The target is a bacterial DUF2203 family protein.

Target sequence: MARGACMSDERTMETTPTRRRLFSLDEANALVPRVGRLVTRLQRTAAQLAQVQANLQNPGASPVADPDGSEANLHGKRLFHLMNDADHFIEIIQAAFDELQALGCELKDVPMGLVDFRSLRDGQEIYLCWKAGETRITHWHTLESGFAGRQAL

Starting binder sequence: NNLDETESMILYLYIQIALVRFRLRIAIGNGDDEEVRRLRRELEELERQFEEEKRRFRREMEEEEEQ

Co-folded model of the target and the binder:
Amino acid sequence: MARGACMSDERTMETTPTRRRLFSLDEANALVPRVGRLVTRLQRTAAQLAQVQANLQNPGASPVADPDGSEANLHGKRLFHLMNDADHFIEIIQAAFDELQALGCELKDVPMGLVDFRSLRDGQEIYLCWKAGETRITHWHTLESGFAGRQAL
Amino acid sequence: NNLDETESMILYLYIQIALVRFRLRIAIGNGDDEEVRRLRRELEELERQFEEEKRRFRREMEEEEEQ
């Protein structure tokens, strides 16, 4: 589509990264397995990150195992170890989100696993709406209505 | 004790800052300008608290080593 290609704003992508990819239903559905794996990774890793904080509170009794050393040194080493664990999970979250962005779909909510794909319906822009657990896209909504207003295809 | 409380707060803030930064990326990508402004304010406050807690932790560690 020459009109669409000229309006794709490839030149403005160098100055304004606001262009959104439009998906057909078939294109979006082809990505569902990959999107589903990324969303599951995001959800699982967020839970692992929450566990890092819980581990600080349950280090297995008080830190009296070093009566000859400074307790401050023990605390500092434990804190930085847990922060390194958190960094690992944060990096996984960021990488998974980077992949989703590169696909051109829009992550809307992590707990529910909501991902929207910008598309056209009767010549108007809409979202094809996917929720974690769905093997194919079965719903859509207007740009304005959001997930709460989603309708069956 | 004070060190345990400060450590818990530092880790909490570290994780919350990362999560708010992640939510901010989502809001930016979605063009949700109101949410972007809200999250930037939240991030600034969390970062301020984090720096305060880090200074507190260093002071408490130095005091314990001097004993």

Every structure and binding effect described here is computed, and none is measured.

Problem: After Ile15Leu, how well does the starting binder bind?

Solution: Probably far less well. In the binder's first helix, Ile15 rests against target Leu49 and Ala86. Leucine meets polar Gln53 instead, and binder Glu7 and Tyr12 lose touch with target His75 and Gln53, respectively. The two side chains are isomers, so branching seems to matter here. The starting binder remains the working design.

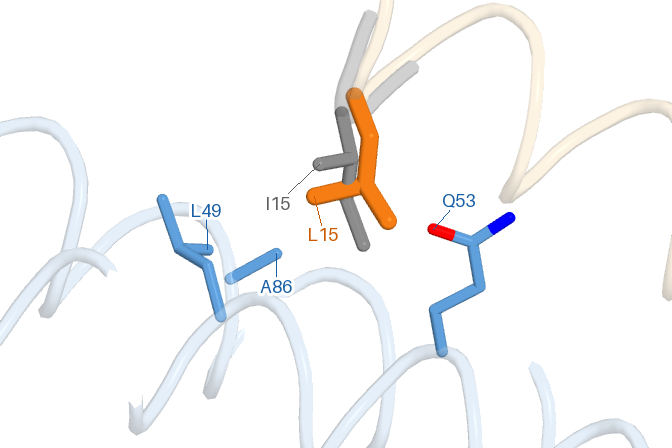
Ile15Leu beside target Leu49, Gln53 and Ala86, with the old side chain gray, the new one orange and target residues blue. Each close-up shows one of several predicted models, with close polar atoms joined by dashes; the description keeps to bonds found in a majority of the models.

Problem: Is predicted binding enhanced by Asp4Glu?

Solution: No, it is essentially unaltered. Near the binder's N-terminus, Asp4 hydrogen-bonds to target His75, whereas the longer glutamate simply leans on it. That bond appears dispensable, though Asp4 stays.

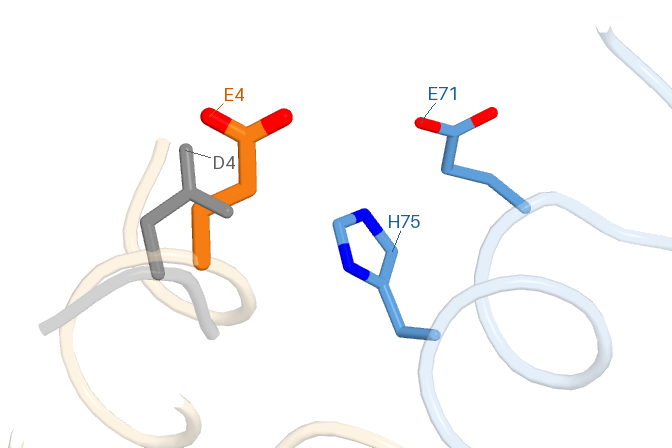
Asp4Glu beside target Glu71 and His75.

Problem: How does Glu64Leu change modelled binding?

Solution: It leaves it about as is. Glu64, late in the binder's second helix, only grazes target Ala72, and leucine finds no lasting partner for its hydrophobic side chain. Glu64 stays.

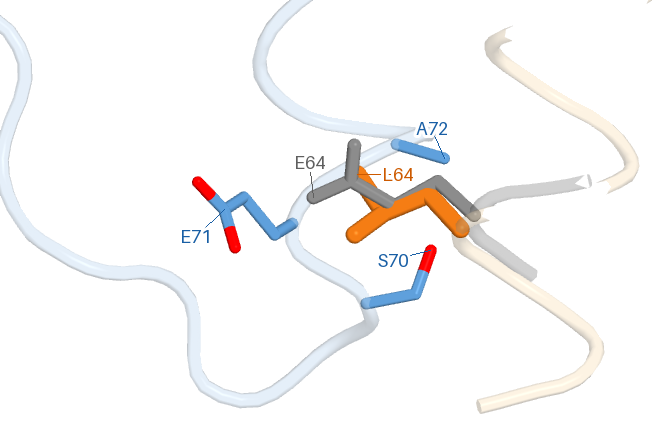
Glu64Leu near target Ser70, Glu71 and Ala72.

Problem: With Met61Trp, how well does the design bind?

Solution: Probably about as well as before. Both side chains touch target Ala72 from the second helix, and the large indole reaches nothing new. Met61 is retained.

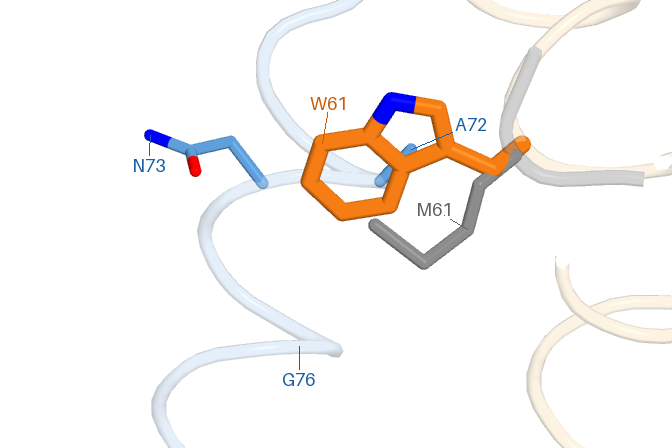
Met61Trp with target Ala72, Asn73 and Gly76.

Problem: Does Phe22Tyr enhance predicted binding?

Solution: No, it diminishes it. Binder Phe22 lies against target Ile93, Phe97 and Val110, of which tyrosine keeps only Val110. The binder shifts and loses its hydrogen bonds to target His75. A hydroxyl is plausibly costly to bury in this hydrophobic patch, and Phe22 stays.

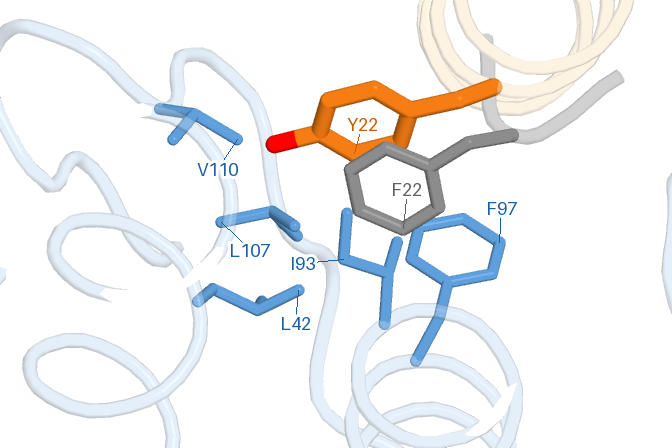
Phe22Tyr among target Leu42, Ile93, Phe97, Leu107 and Val110.

Problem: What does Leu11Val+Phe22Tyr+Glu65Phe do to computed binding?

Solution: It erodes it. The smaller Val11 keeps target Leu56 and Met83 but gives up Val52, Gln53 and Leu82. Tyr22 loses target Phe97, Phe65 finds no stable partner, and the binder shifts. Phe22Tyr is unfavorable alone, so it may explain the decline. The variant is dropped.

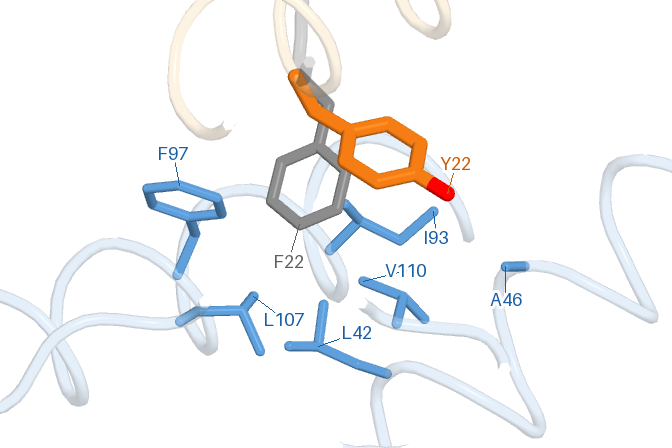
Phe22Tyr in this variant, with target residues including Ile93, Phe97 and Val110.

Problem: After Ile26Leu, how well does the design bind?

Solution: Probably less well. Either residue, late in the first helix, contacts target Phe97 and Leu107, and binder Glu7 even gains a salt bridge to target Arg78. The contacts do not explain the loss. Ile26 stays.

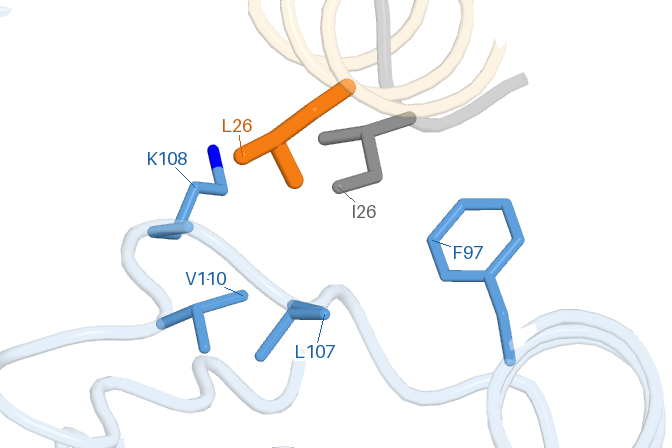
Ile26Leu beside target Phe97, Leu107, Lys108 and Val110.

Problem: Is binding expected to improve with Glu7Asp?

Solution: No, it is expected to weaken. Binder Glu7 hydrogen-bonds to target His75 and lies along it and Leu79. Aspartate has the same charge but is a methylene shorter and scarcely reaches either, suggesting that length matters. Glu7 is retained.

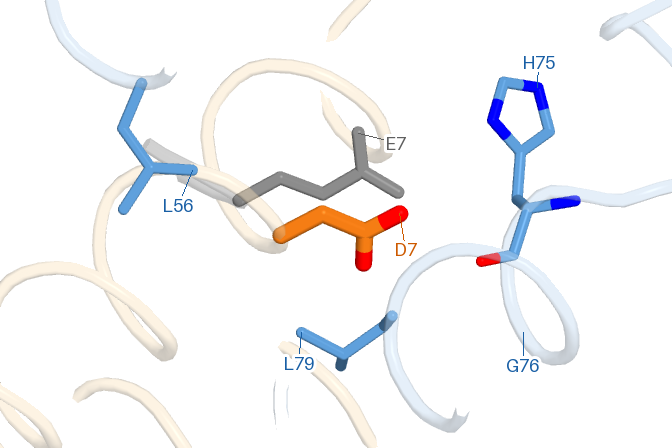
Glu7Asp near target Leu56, His75, Gly76 and Leu79.

Problem: How does Glu7Trp+Leu19Ile+Arg25Gln change predicted binding?

Solution: Hardly at all, although the binder shifts. Trp7 keeps target Leu79 but loses His75, and Ile19 preserves the contact with target Leu49. Gln25 stays against target Phe97, trading the salt bridge with Asp98 for a hydrogen bond to Gln94. Gains and losses may cancel, and nothing is carried forward.

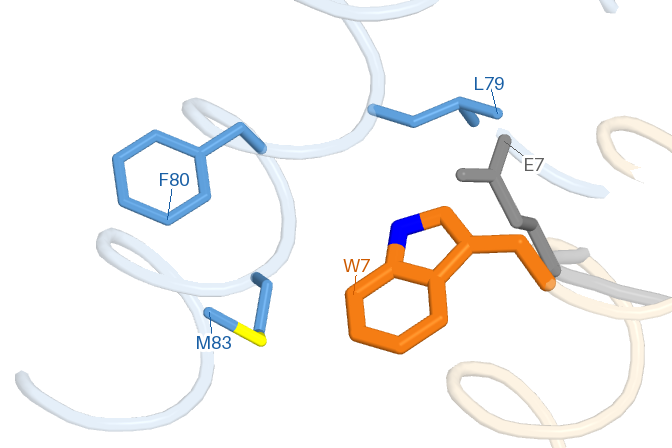
Glu7Trp near target Leu79, Phe80 and Met83, with the old binder laid onto the new pose.

Problem: With Leu11Ile, how well does the design bind?

Solution: Probably better than before. Isoleucine keeps target Leu56 and Met83, leaves Val52, Gln53 and Leu82, and picks up Leu79. The binder shifts, bringing its Tyr14 against target Ile90 and giving up the hydrogen bonds to His75. Better hydrophobic seating may outweigh those bonds. This variant becomes the working design.

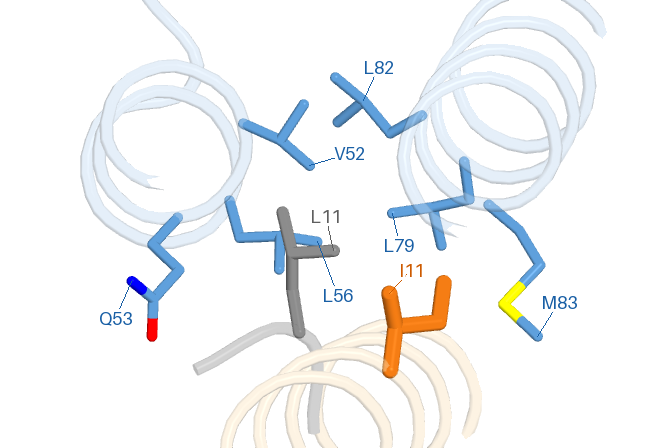
Leu11Ile among target Val52, Gln53, Leu56, Leu79, Leu82 and Met83.

Problem: Is modelled binding enhanced by Gln16Ile+Ala18Lys+Gly29Arg?

Solution: No, it is greatly diminished. Ile16 cannot make glutamine's hydrogen bond to target Gln53. Lys18 gains a salt bridge to target Asp87 and Arg29 reaches target Gln101, but the binder shifts: its Tyr14, Phe22 and Arg25 lose target Ile90, Val110 and Phe97, respectively. Long side chains in place of small ones may displace the helix. The variant is dropped.

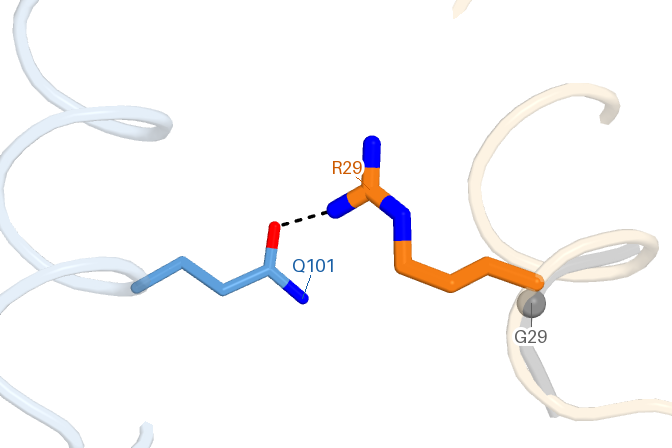
Gly29Arg beside target Gln101, with the old binder laid onto the new pose.

Problem: What does Tyr12Ile+Gln16Lys+Leu19Val do to predicted binding?

Solution: It erodes it. Binder position 12 moves from target Gln53 to Leu56 and Gln57, Lys16 loses the hydrogen bond to target Gln53, and Val19 falls short of target Leu49. Losing that hydrophobic contact is a plausible cause, though no substitution is isolated. None is kept.

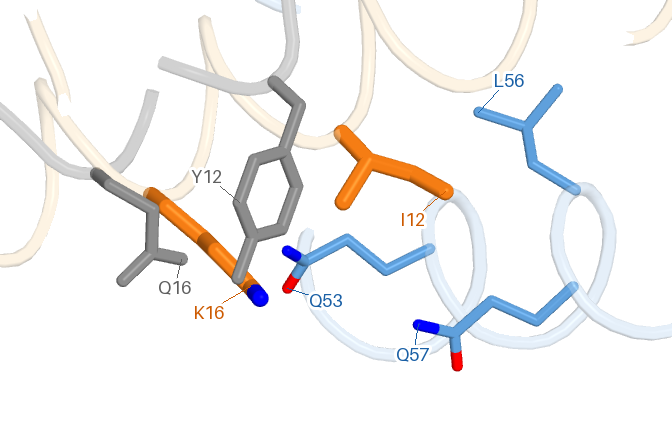
Tyr12Ile+Gln16Lys near target Gln53, Leu56 and Gln57.

Problem: After Ile11Thr+Tyr14Leu+Gly29Leu, how well does the design bind?

Solution: Probably far less well. The variant cannot be placed reliably on the target, so its contacts are unknown. Threonine adds polarity where binder Ile11 meets target Leu56, Leu79 and Met83; Leu14 cannot hydrogen-bond to target Asp87 as tyrosine does; and Leu29 adds bulk where glycine skims the target. Any of these could contribute, and the working design stands.

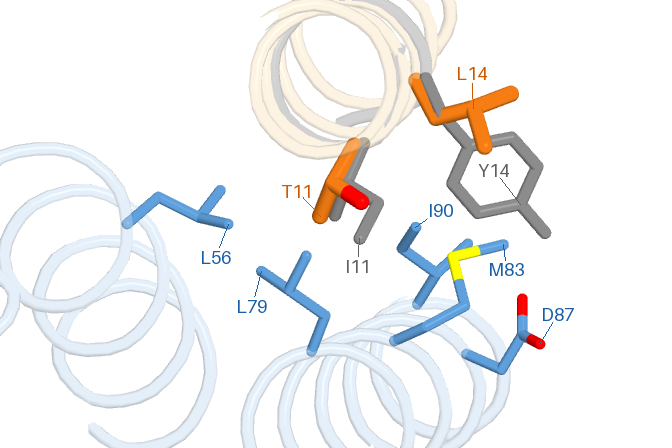
Ile11Thr+Tyr14Leu laid onto the earlier design's pose, near target Leu56, Leu79, Met83, Asp87 and Ile90.

Problem: Does Ser8Thr+Ile11Ala+Tyr14Ser enhance computed binding?

Solution: No, it is essentially unaltered. Ala11 still touches target Leu56 and Met83 but loses Leu79, while Ser14 gives up target Asp87 and Ile90 and only brushes Met83. New contacts from binder Thr8 to target Leu56 and from binder Ile15 to target Met83 may compensate. The variant is not adopted.

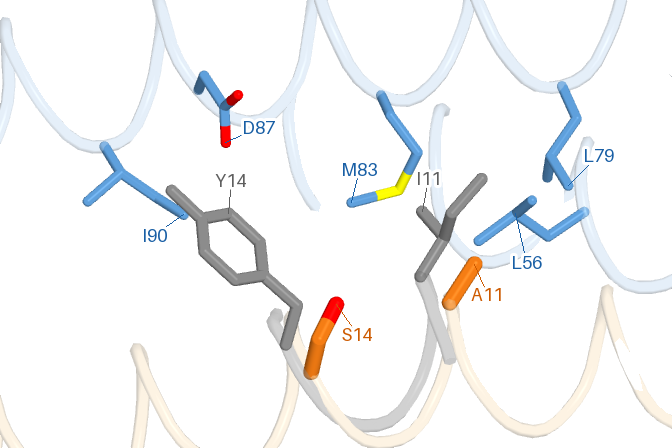
Ile11Ala+Tyr14Ser with target Leu56, Leu79, Met83, Asp87 and Ile90.

Problem: How does Tyr12Asp+Leu19Phe+Asn30Gly change predicted binding?

Solution: It boosts it. Asp12 takes over from binder Gln16 in hydrogen-bonding to target Gln53, Phe19 covers target Ala50 as well as Leu49, and Gly30 lets go of target Lys108. Binder Phe22 exchanges target Val110 for Ile90. The broader ring and the new bond may both help, but their shares cannot be separated. All three substitutions enter the working design.

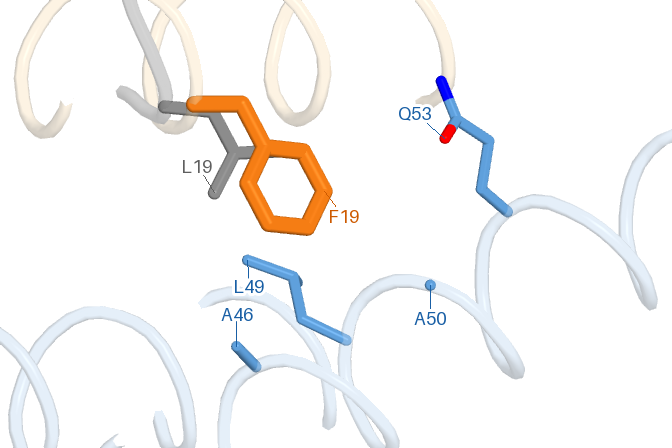
Leu19Phe beside target Ala46, Leu49, Ala50 and Gln53.

Problem: With Glu7Ile+Tyr14Lys+Glu53Asn, how well does the design bind?

Solution: Probably about as well as before. Ile7 maintains contact with target Leu79. Lys14 loses target Met83 but keeps Ile90 and replaces the hydrogen bond to Asp87 with a salt bridge, apparently a fair exchange. Binder position 53 has no lasting target contact either way. The working design stands.

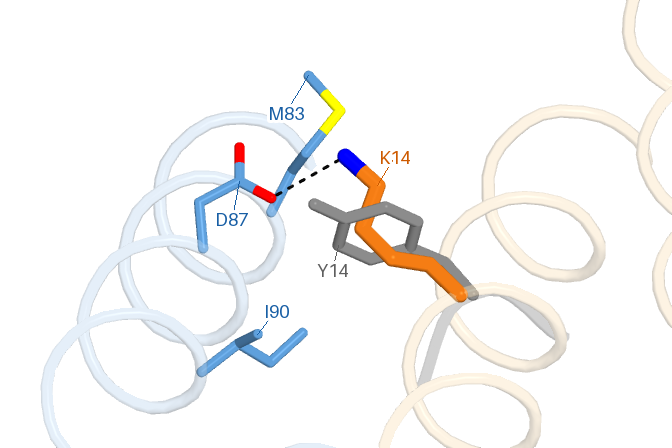
Tyr14Lys beside target Met83, Asp87 and Ile90.

Problem: Is predicted binding enhanced by Glu65Ala?

Solution: No, it is essentially unaltered. Neither residue engages the target from this end of the second helix, so the charge presumably matters little. Glu65 stays.

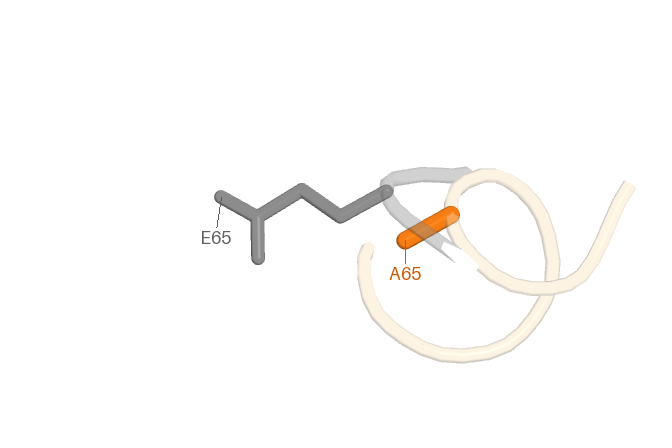
Glu65Ala, with no target residue close enough to draw.

Problem: What does Ile15Met+Phe22Pro+Arg25Gln do to modelled binding?

Solution: It erodes it severely, and the binder docks differently. Met15 keeps target Gln53 but trades Leu49, Val52 and Ala86 for Gln57. Pro22 loses target Ile90, Ile93, Gln94 and Phe97, and Gln25 loses the polar links to target Asp98 and Gln101. Proline, lacking a backbone amide hydrogen, may also distort the helix. The variant is dropped.

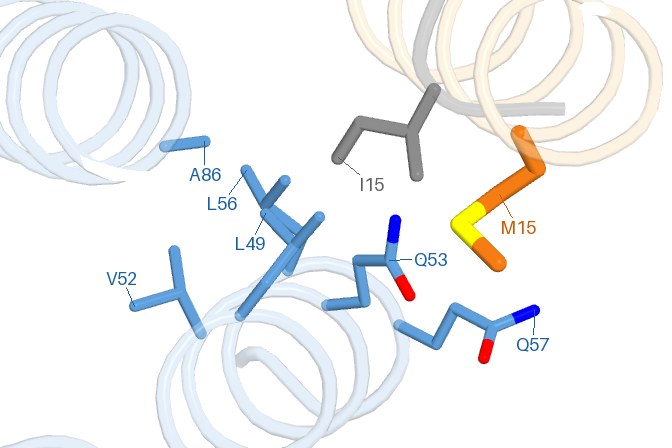
Ile15Met among target Leu49, Val52, Gln53, Leu56, Gln57 and Ala86.

Problem: After Glu7Ala+Tyr14Lys+Phe19Tyr, how well does the design bind?

Solution: Probably less well, and in a different orientation. Ala7 meets target Leu56 and Met83 instead of Leu79, Lys14 again pairs with target Asp87, and Tyr19 leaves target Leu49 and Ala50 for Phe97. Since Lys14 is tolerated in an earlier variant, suspicion falls on the other two substitutions. None is kept.

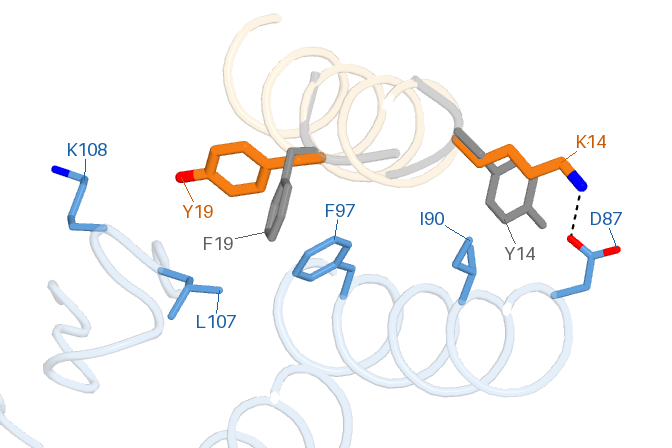
Tyr14Lys+Phe19Tyr near target Asp87, Ile90, Phe97, Leu107 and Lys108, with the old binder laid onto the new pose.

The best design overall carries Leu11Ile+Tyr12Asp+Leu19Phe+Asn30Gly. It is predicted to bind far better than the start, through a confidently modelled interface.

Final sequence: NNLDETESMIIDLYIQIAFVRFRLRIAIGGGDDEEVRRLRRELEELERQFEEEKRRFRREMEEEEEQ

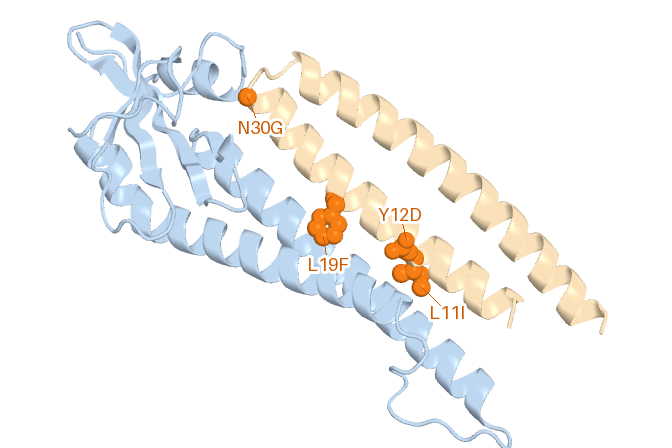
The final complex, with the target pale blue, the binder pale orange and side chains that differ from the start as orange spheres.

The predictions favor a binder whose first helix presents a closely fitted hydrophobic face. Isoleucine is preferred over leucine at binder position 11 against target Leu56, Leu79 and Met83, at 26 against target Phe97 and Leu107, and especially at 15 against target Leu49, Val52 and Ala86. Phenylalanine suits position 22, beside target Ile93 and Phe97, and apparently 19, over target Leu49 and Ala50.

Polar partners accompany this face: binder Asp12 with target Gln53, Tyr14 with target Asp87, and Arg25 with target Asp98 and Gln101, although 14 and 25 accept alternatives in some combinations. Position 7 seems to need enough length to reach target Leu79 more than it needs charge. Single substitutions late in the second helix bring no predicted gain.

The predictions disfavor tyrosine at binder position 22 and aspartate at 7. Less certainly, because these appear only alongside other substitutions, they also disfavor proline at 22, valine or tyrosine at 19, and bulky replacements for Ala18 and Gly29.